An aspartate near the end of a strand, just before a short polar loop, marks this site on the DipZ thioredoxin-like C-terminal domain-containing protein from Roseovarius.

Target: MTQLTNSQQVLGPYAYYTKLGTLIVRANAGNVTLEVLADQVGNIWITDQVFSKDGVHKIDVSNSTIRLTPAGGAEFSFLAG

Starting minibinder, 74 residues: SDLEEELKKNGKLSAAMIIKFVRRRLGLGEEDEDGRKKYRAALKKIIKLREKFQQNKITPEEFVEEADKIIDEA

Folding the sequences together gives this model.
């Protein structure tokens, strides 16, 4: 049984061989924002996508640290590997 | 280029693609503080350029051309 969360998660860093992860979104009239860490020292994050609909998505996480932020009642589940 | 091909194929420009593009072109030398400054400066400019692309203000070809200029000037 997949458990969804309504809390921000910082995930990774993922190795080069961990190619895709599976993101499950239940939007609930809100959204889930996916960000990728571009520079750890400067704390620079790039918004990759904003998910505003229910769905299942494959996210390339190789060599990446990501951040998933639910808002407006949204929930998500993420599993890499 | 690989970036141009990915843009045409996907119609999207993922954050991972930008990060990989900048890292590949500028390198990320652990010992080189000037290199890290160039990387961060180029990255900030390309992030703004990506926003224009995603707002449909520039074409994929224009994005690649401007991104290359940013890298070459870094």
């Amino acid at each position: 049984m997949t458990q969804l969360t309504n809390s921000q998660q910082v995930l990774g860093p993922y190795a080069y061989y961990t190619k895709l992860g599976t993101l499950i979104v239940r939007a609930n009239a809100g959204n889930v924002t996916l960000e990728v860490l571009a520079d750890q020292v400067g704390n620079i994050w790039i918004t990759d996508q904003v998910f505003s609909k229910d769905g299942v998505h494959k996210i390339d996480v190789s060599n990446s640290t990501i951040r998933l932020t639910p808002a407006g009642g949204a929930e998500f589940s993420f599993l890499a590997g | 280029s690989d970036l141009e091909e990915e843009l045409k194929k996907n119609g999207k420009l993922s954050a991972a693609m930008i990060i990989k593009f900048v890292r590949r072109r500028l390198g990320l030398g652990e010992e080189d503080e000037d290199g890290r400054k160039k990387y961060r400066a180029a990255l900030k400019k390309i992030i703004k350029l990506r926003e224009k692309f995603q707002q449909n203000k520039i074409t994929p070809e224009e994005f690649v051309e401007e991104a290359d200029k940013i890298i070459d000037e870094a």

That aspartate is D60, and the target's strands also carry the acidic D39 and D48 and the hydrophobic V36, I44 and I46. All structures and outcomes here were computed, and only experiments could confirm them.

## Variant 1: A15F, I19V, R23L

These three swaps in binder helix 2 scored below the starting design. Neither design could be placed reliably on the target, so contacts offered no explanation.

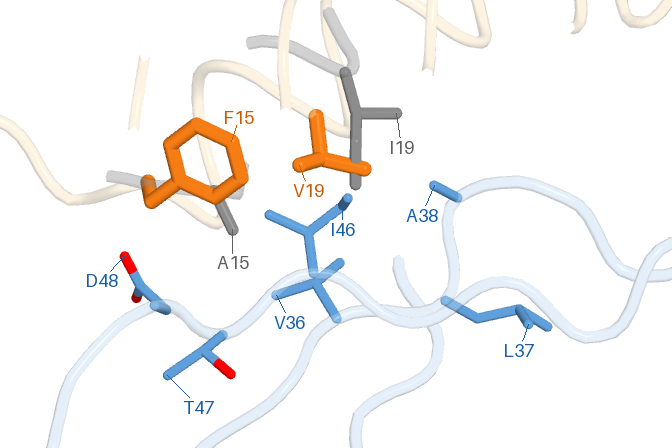
A15F and I19V near target V36, A38, I46 and D48, with old side chains gray, new ones orange and target residues blue. Each close-up shows one of several predicted models, with close polar atoms joined by dashes; the discussion ignores those that don't recur across predictions.

## Variant 2: I18Y

I18Y, also in helix 2, scored below the start. A branched side chain became a larger aromatic one, but the binding geometry remained too uncertain to interpret.

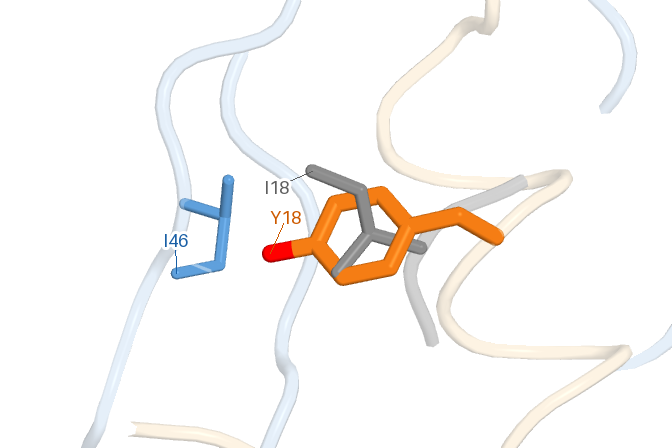
I18Y with target I46.

## Variant 3: K44A

With K44A in helix 3, the design scored above the start and became the running best. The binder now had a credible placement, although its A44 made no lasting target contact. Any benefit was probably indirect, perhaps through alanine's preference for helices.

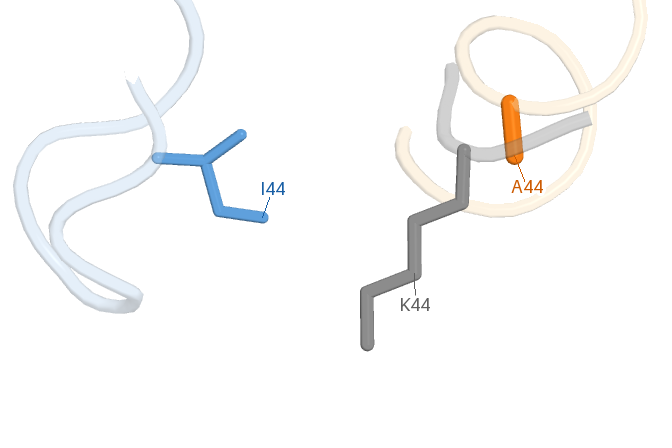
Binder swap K44A with target I44.

## Variant 4: Y39M

Y39M in helix 3 scored below the running best. The tyrosine had rested against target A38 and hydrogen-bonded to its backbone. Methionine lacks both ring and hydroxyl, which may explain why the placement became uncertain again.

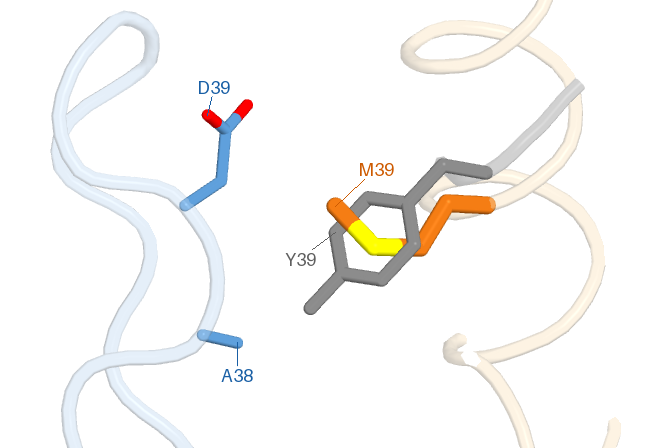
Y39M with target A38 and D39.

## Variant 5: K20R

The helix 2 swap K20R scored far above the running best and was kept. Both side chains formed a salt bridge with target D60 and a hydrogen bond to the S62 backbone, while packing shifted from S62 to N63. Binder S14 also gained a hydrogen bond to D60, and binder A16 settled against it. Arginine's longer reach and broad charged group may have seated this whole stretch better around the aspartate.

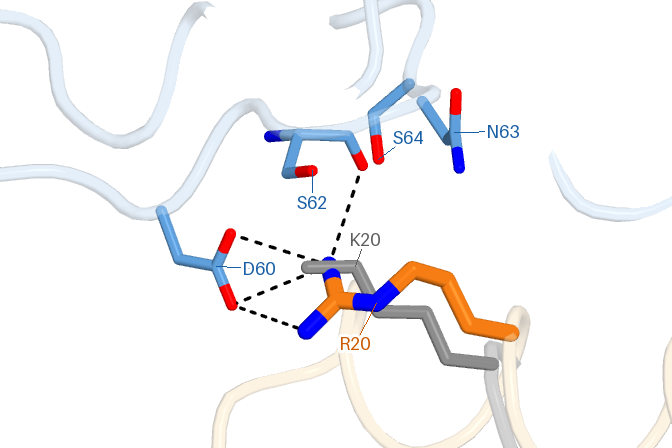
K20R with target D60, S62, N63 and S64.

## Variant 6: E30F, R40Y, D68N

Together, E30F, R40Y and D68N scored about level with the running best and were dropped. In helix 3, Y40 traded a salt bridge with target D39 for a hydrogen bond and packing, while still touching target I44. Loop residue F30 only grazed D39, and N68 in helix 4 made no stable contact. Gains and losses may have cancelled.

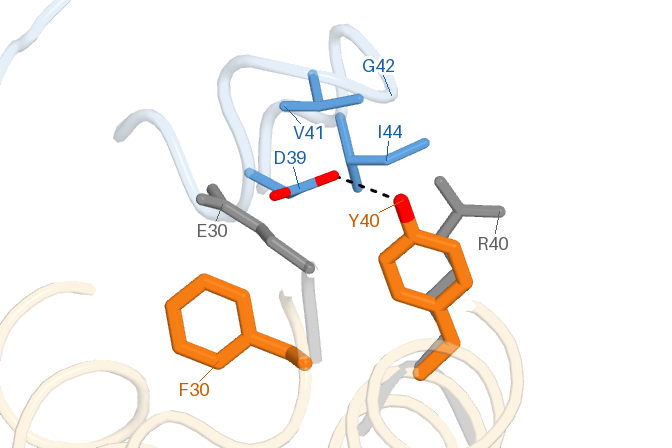
R40Y and E30F with target D39, V41, G42 and I44.

## Variant 7: K12R

K12R, in a binder loop, scored below the running best. Where lysine had no regular partner, arginine formed a salt bridge and a backbone hydrogen bond with target D48 and leaned on Q49. However, binder S14 lost its bond to target D60. With binder R50 already pairing with D48, the new contacts may not have repaid that loss.

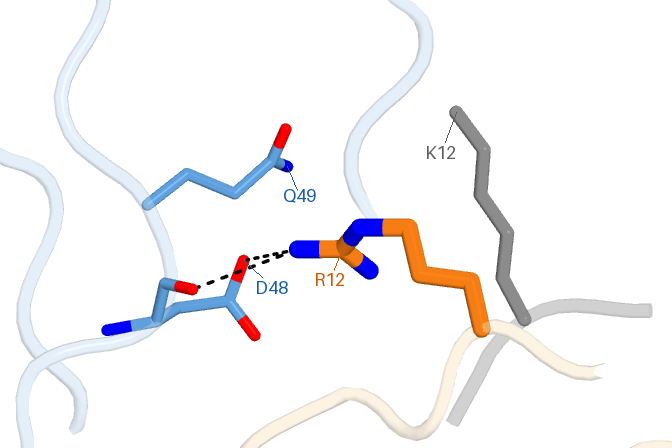
K12R with target D48 and Q49.

## Variant 8: E6L, R20K, R40Q

The combination of E6L, R20K and R40Q scored far below the running best. K20 bonded to target S62 but lacked the D60 salt bridge, and binder S14 and A16 let go of D60 too. Q40 reduced the salt bridge with target D39 to a hydrogen bond, while binder position 6 stayed uninvolved. Given variant 5, the return to lysine was the likeliest cause, though it was not isolated here.

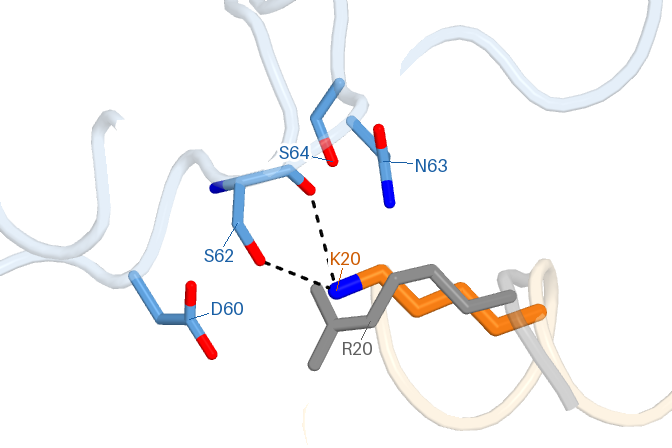
R20K with target D60, S62, N63 and S64.

## Variant 9: R50P

R50P scored far below the running best. Arginine had held target D48 through a salt bridge and a backbone hydrogen bond; with proline, no reliable binding geometry remained. Proline lacks the amide hydrogen that helices depend on, so it probably distorted helix 3 as well.

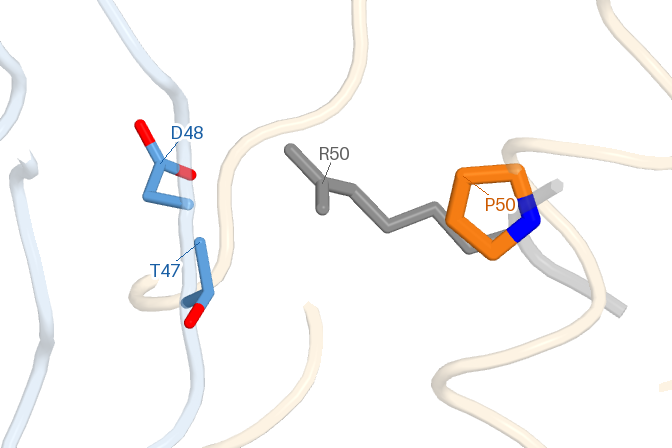
R50P with target T47 and D48.

## Variant 10: Y39L

The Y39L variant scored below the running best. Leucine merely brushed target A38 and D39, losing tyrosine's hydrogen bond to the A38 backbone, and binder A16 slipped off target D60. As in variant 4, a nonpolar replacement alone seemed unable to do tyrosine's job.

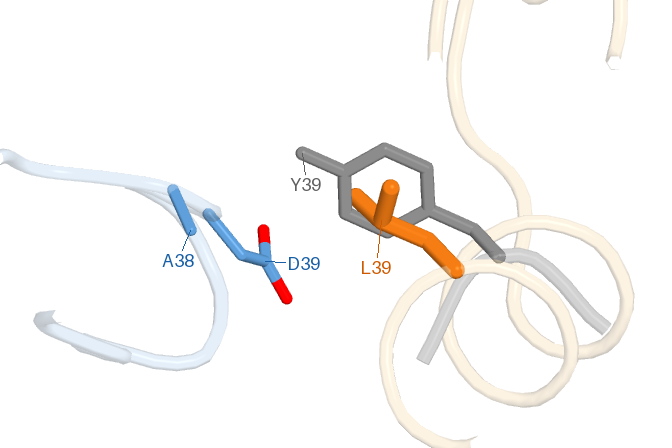
Y39L with target A38 and D39.

## Variant 11: E6D

E6D in helix 1 left the result essentially unchanged and was not adopted. Neither acid engaged the target consistently, so side-chain length probably mattered little.

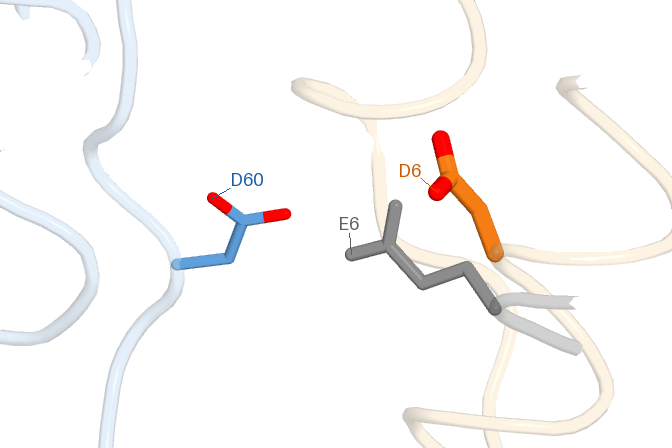
E6D with target D60.

## Variant 12: N10F, Y39M, R40L

N10F, Y39M and R40L jointly scored above the running best, and all were carried forward. In helix 1, F10 lay against target L20 and D60, where asparagine had made no lasting contact. L40 packed against target D39 and I44, while binder R36 took over the D39 salt bridge. M39 scarcely reached target A38, but binder R23 gained a bond to that backbone. New packing and substitute polar partners may have offset a methionine that had been harmful alone.

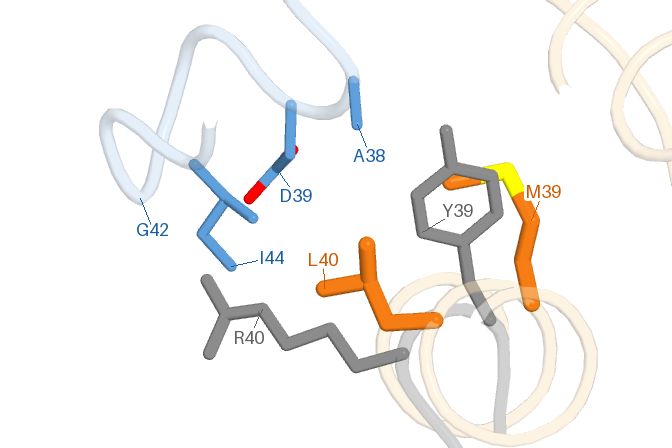
R40L and Y39M with target A38, D39, G42 and I44.

## Variant 13: L7I, K12R, E30F

Adding L7I, K12R and E30F gave a design that scored above the running best and replaced it. Neither I7 nor F30 steadily touched the target. R12 engaged target D48 and Q49 as in variant 7, but this time binder S14 kept its bond to D60. Binder R50 moved from D48 to the target's T47 backbone, and F10 reached target I59. These surroundings may have suited R12 better, although no single swap could be credited.

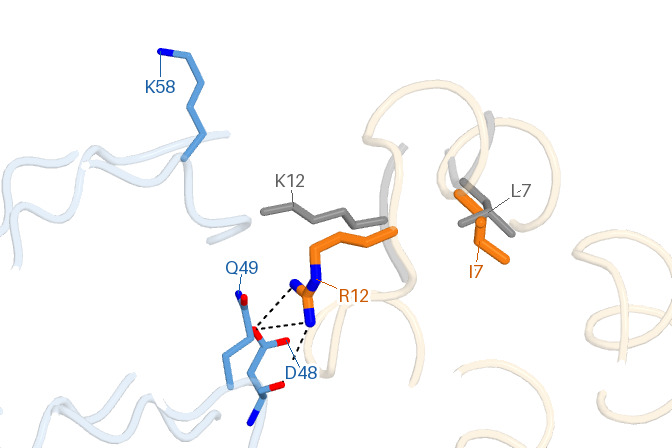
K12R and L7I with target D48, Q49 and K58.

## Variant 14: I47L

I47L in helix 3 scored on a par with the running best, so isoleucine stayed. Both isomers packed against target I46, suggesting that either shape suited this hydrophobic spot.

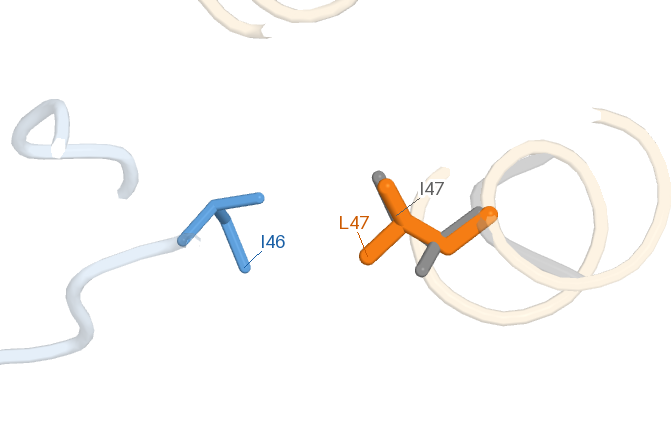
I47L with target I46.

## Variant 15: R12H, M17K, M39V

With R12H, M17K and M39V, the design scored far below the running best. H12 still touched target Q49 but lost both bonds to D48, as might be expected of a shorter, mostly neutral side chain. K17 turned a glancing contact with target D60 into a salt bridge, V39 lost touch with target A38, and binder F10 came away from target L20, I59 and D60. The new charge pair apparently could not cover these losses.

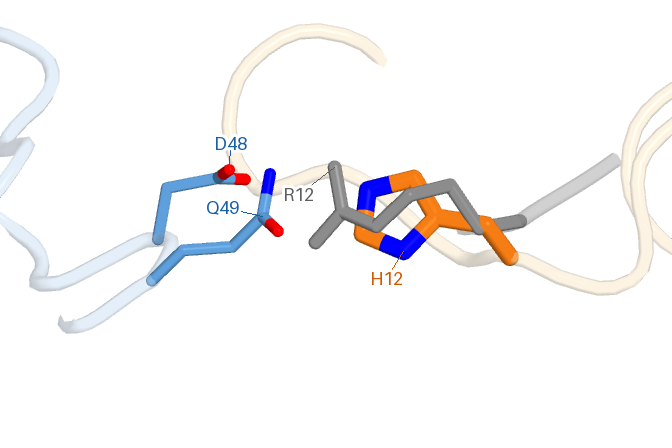
R12H with target D48 and Q49.

## Variant 16: A16M

A16M in helix 2 scored far below the running best. Alanine had sat against target D60, whereas methionine also reached V36, I59 and V61. Meanwhile, binder F10 lost its packing on target L20, I59 and D60. The added bulk probably crowded a close fit and displaced the ring.

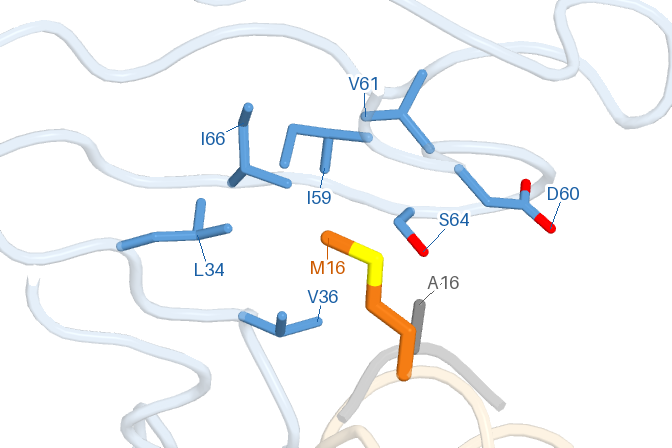
A16M with target V36, I59, D60 and V61.

## The overall best

Variant 13 was the best design, scoring far above the start with a confidently predicted interface. It carried L7I, N10F, K12R, K20R, E30F, Y39M, R40L and K44A.

Final design: SDLEEEIKKFGRLSAAMIIRFVRRRLGLGFEDEDGRKKMLAALAKIIKLREKFQQNKITPEEFVEEADKIIDEA

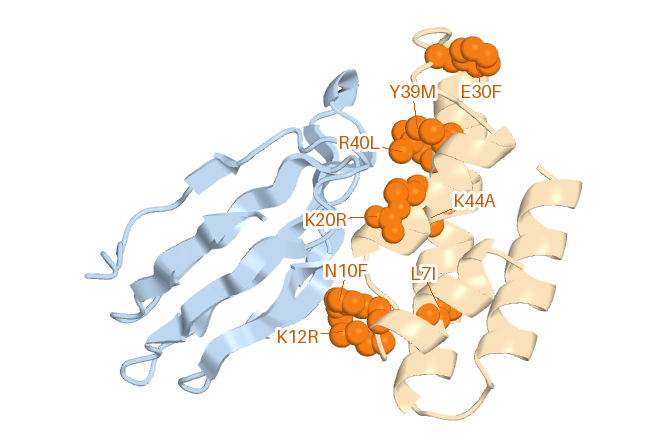
The final complex, with the target pale blue, the binder pale orange and side chains that differ from the start as orange spheres.

## What this target wants

The predictions favored a hydrophobic centre ringed by arginines. Binder A15, I19, L40, L43 and I47 covered the target patch formed by V36, A38, I44 and I46. Around it, binder R20, R12 and R36 paired with target D60, D48 and D39 respectively, while R23 and R50 bonded to the target backbone. Arginine at binder position 20 had the clearest support, joined at D60 by a hydrogen-bonding S14, a small A16 and an aromatic F10.

The predictions disfavored lysine at binder position 20, bulk at 16, proline at 50, and replacing Y39 with methionine or leucine alone. R12 succeeded only alongside other swaps. Above all, the favored designs preserved the contacts around target D60, since variants that disturbed them scored lower even when they gained new ones.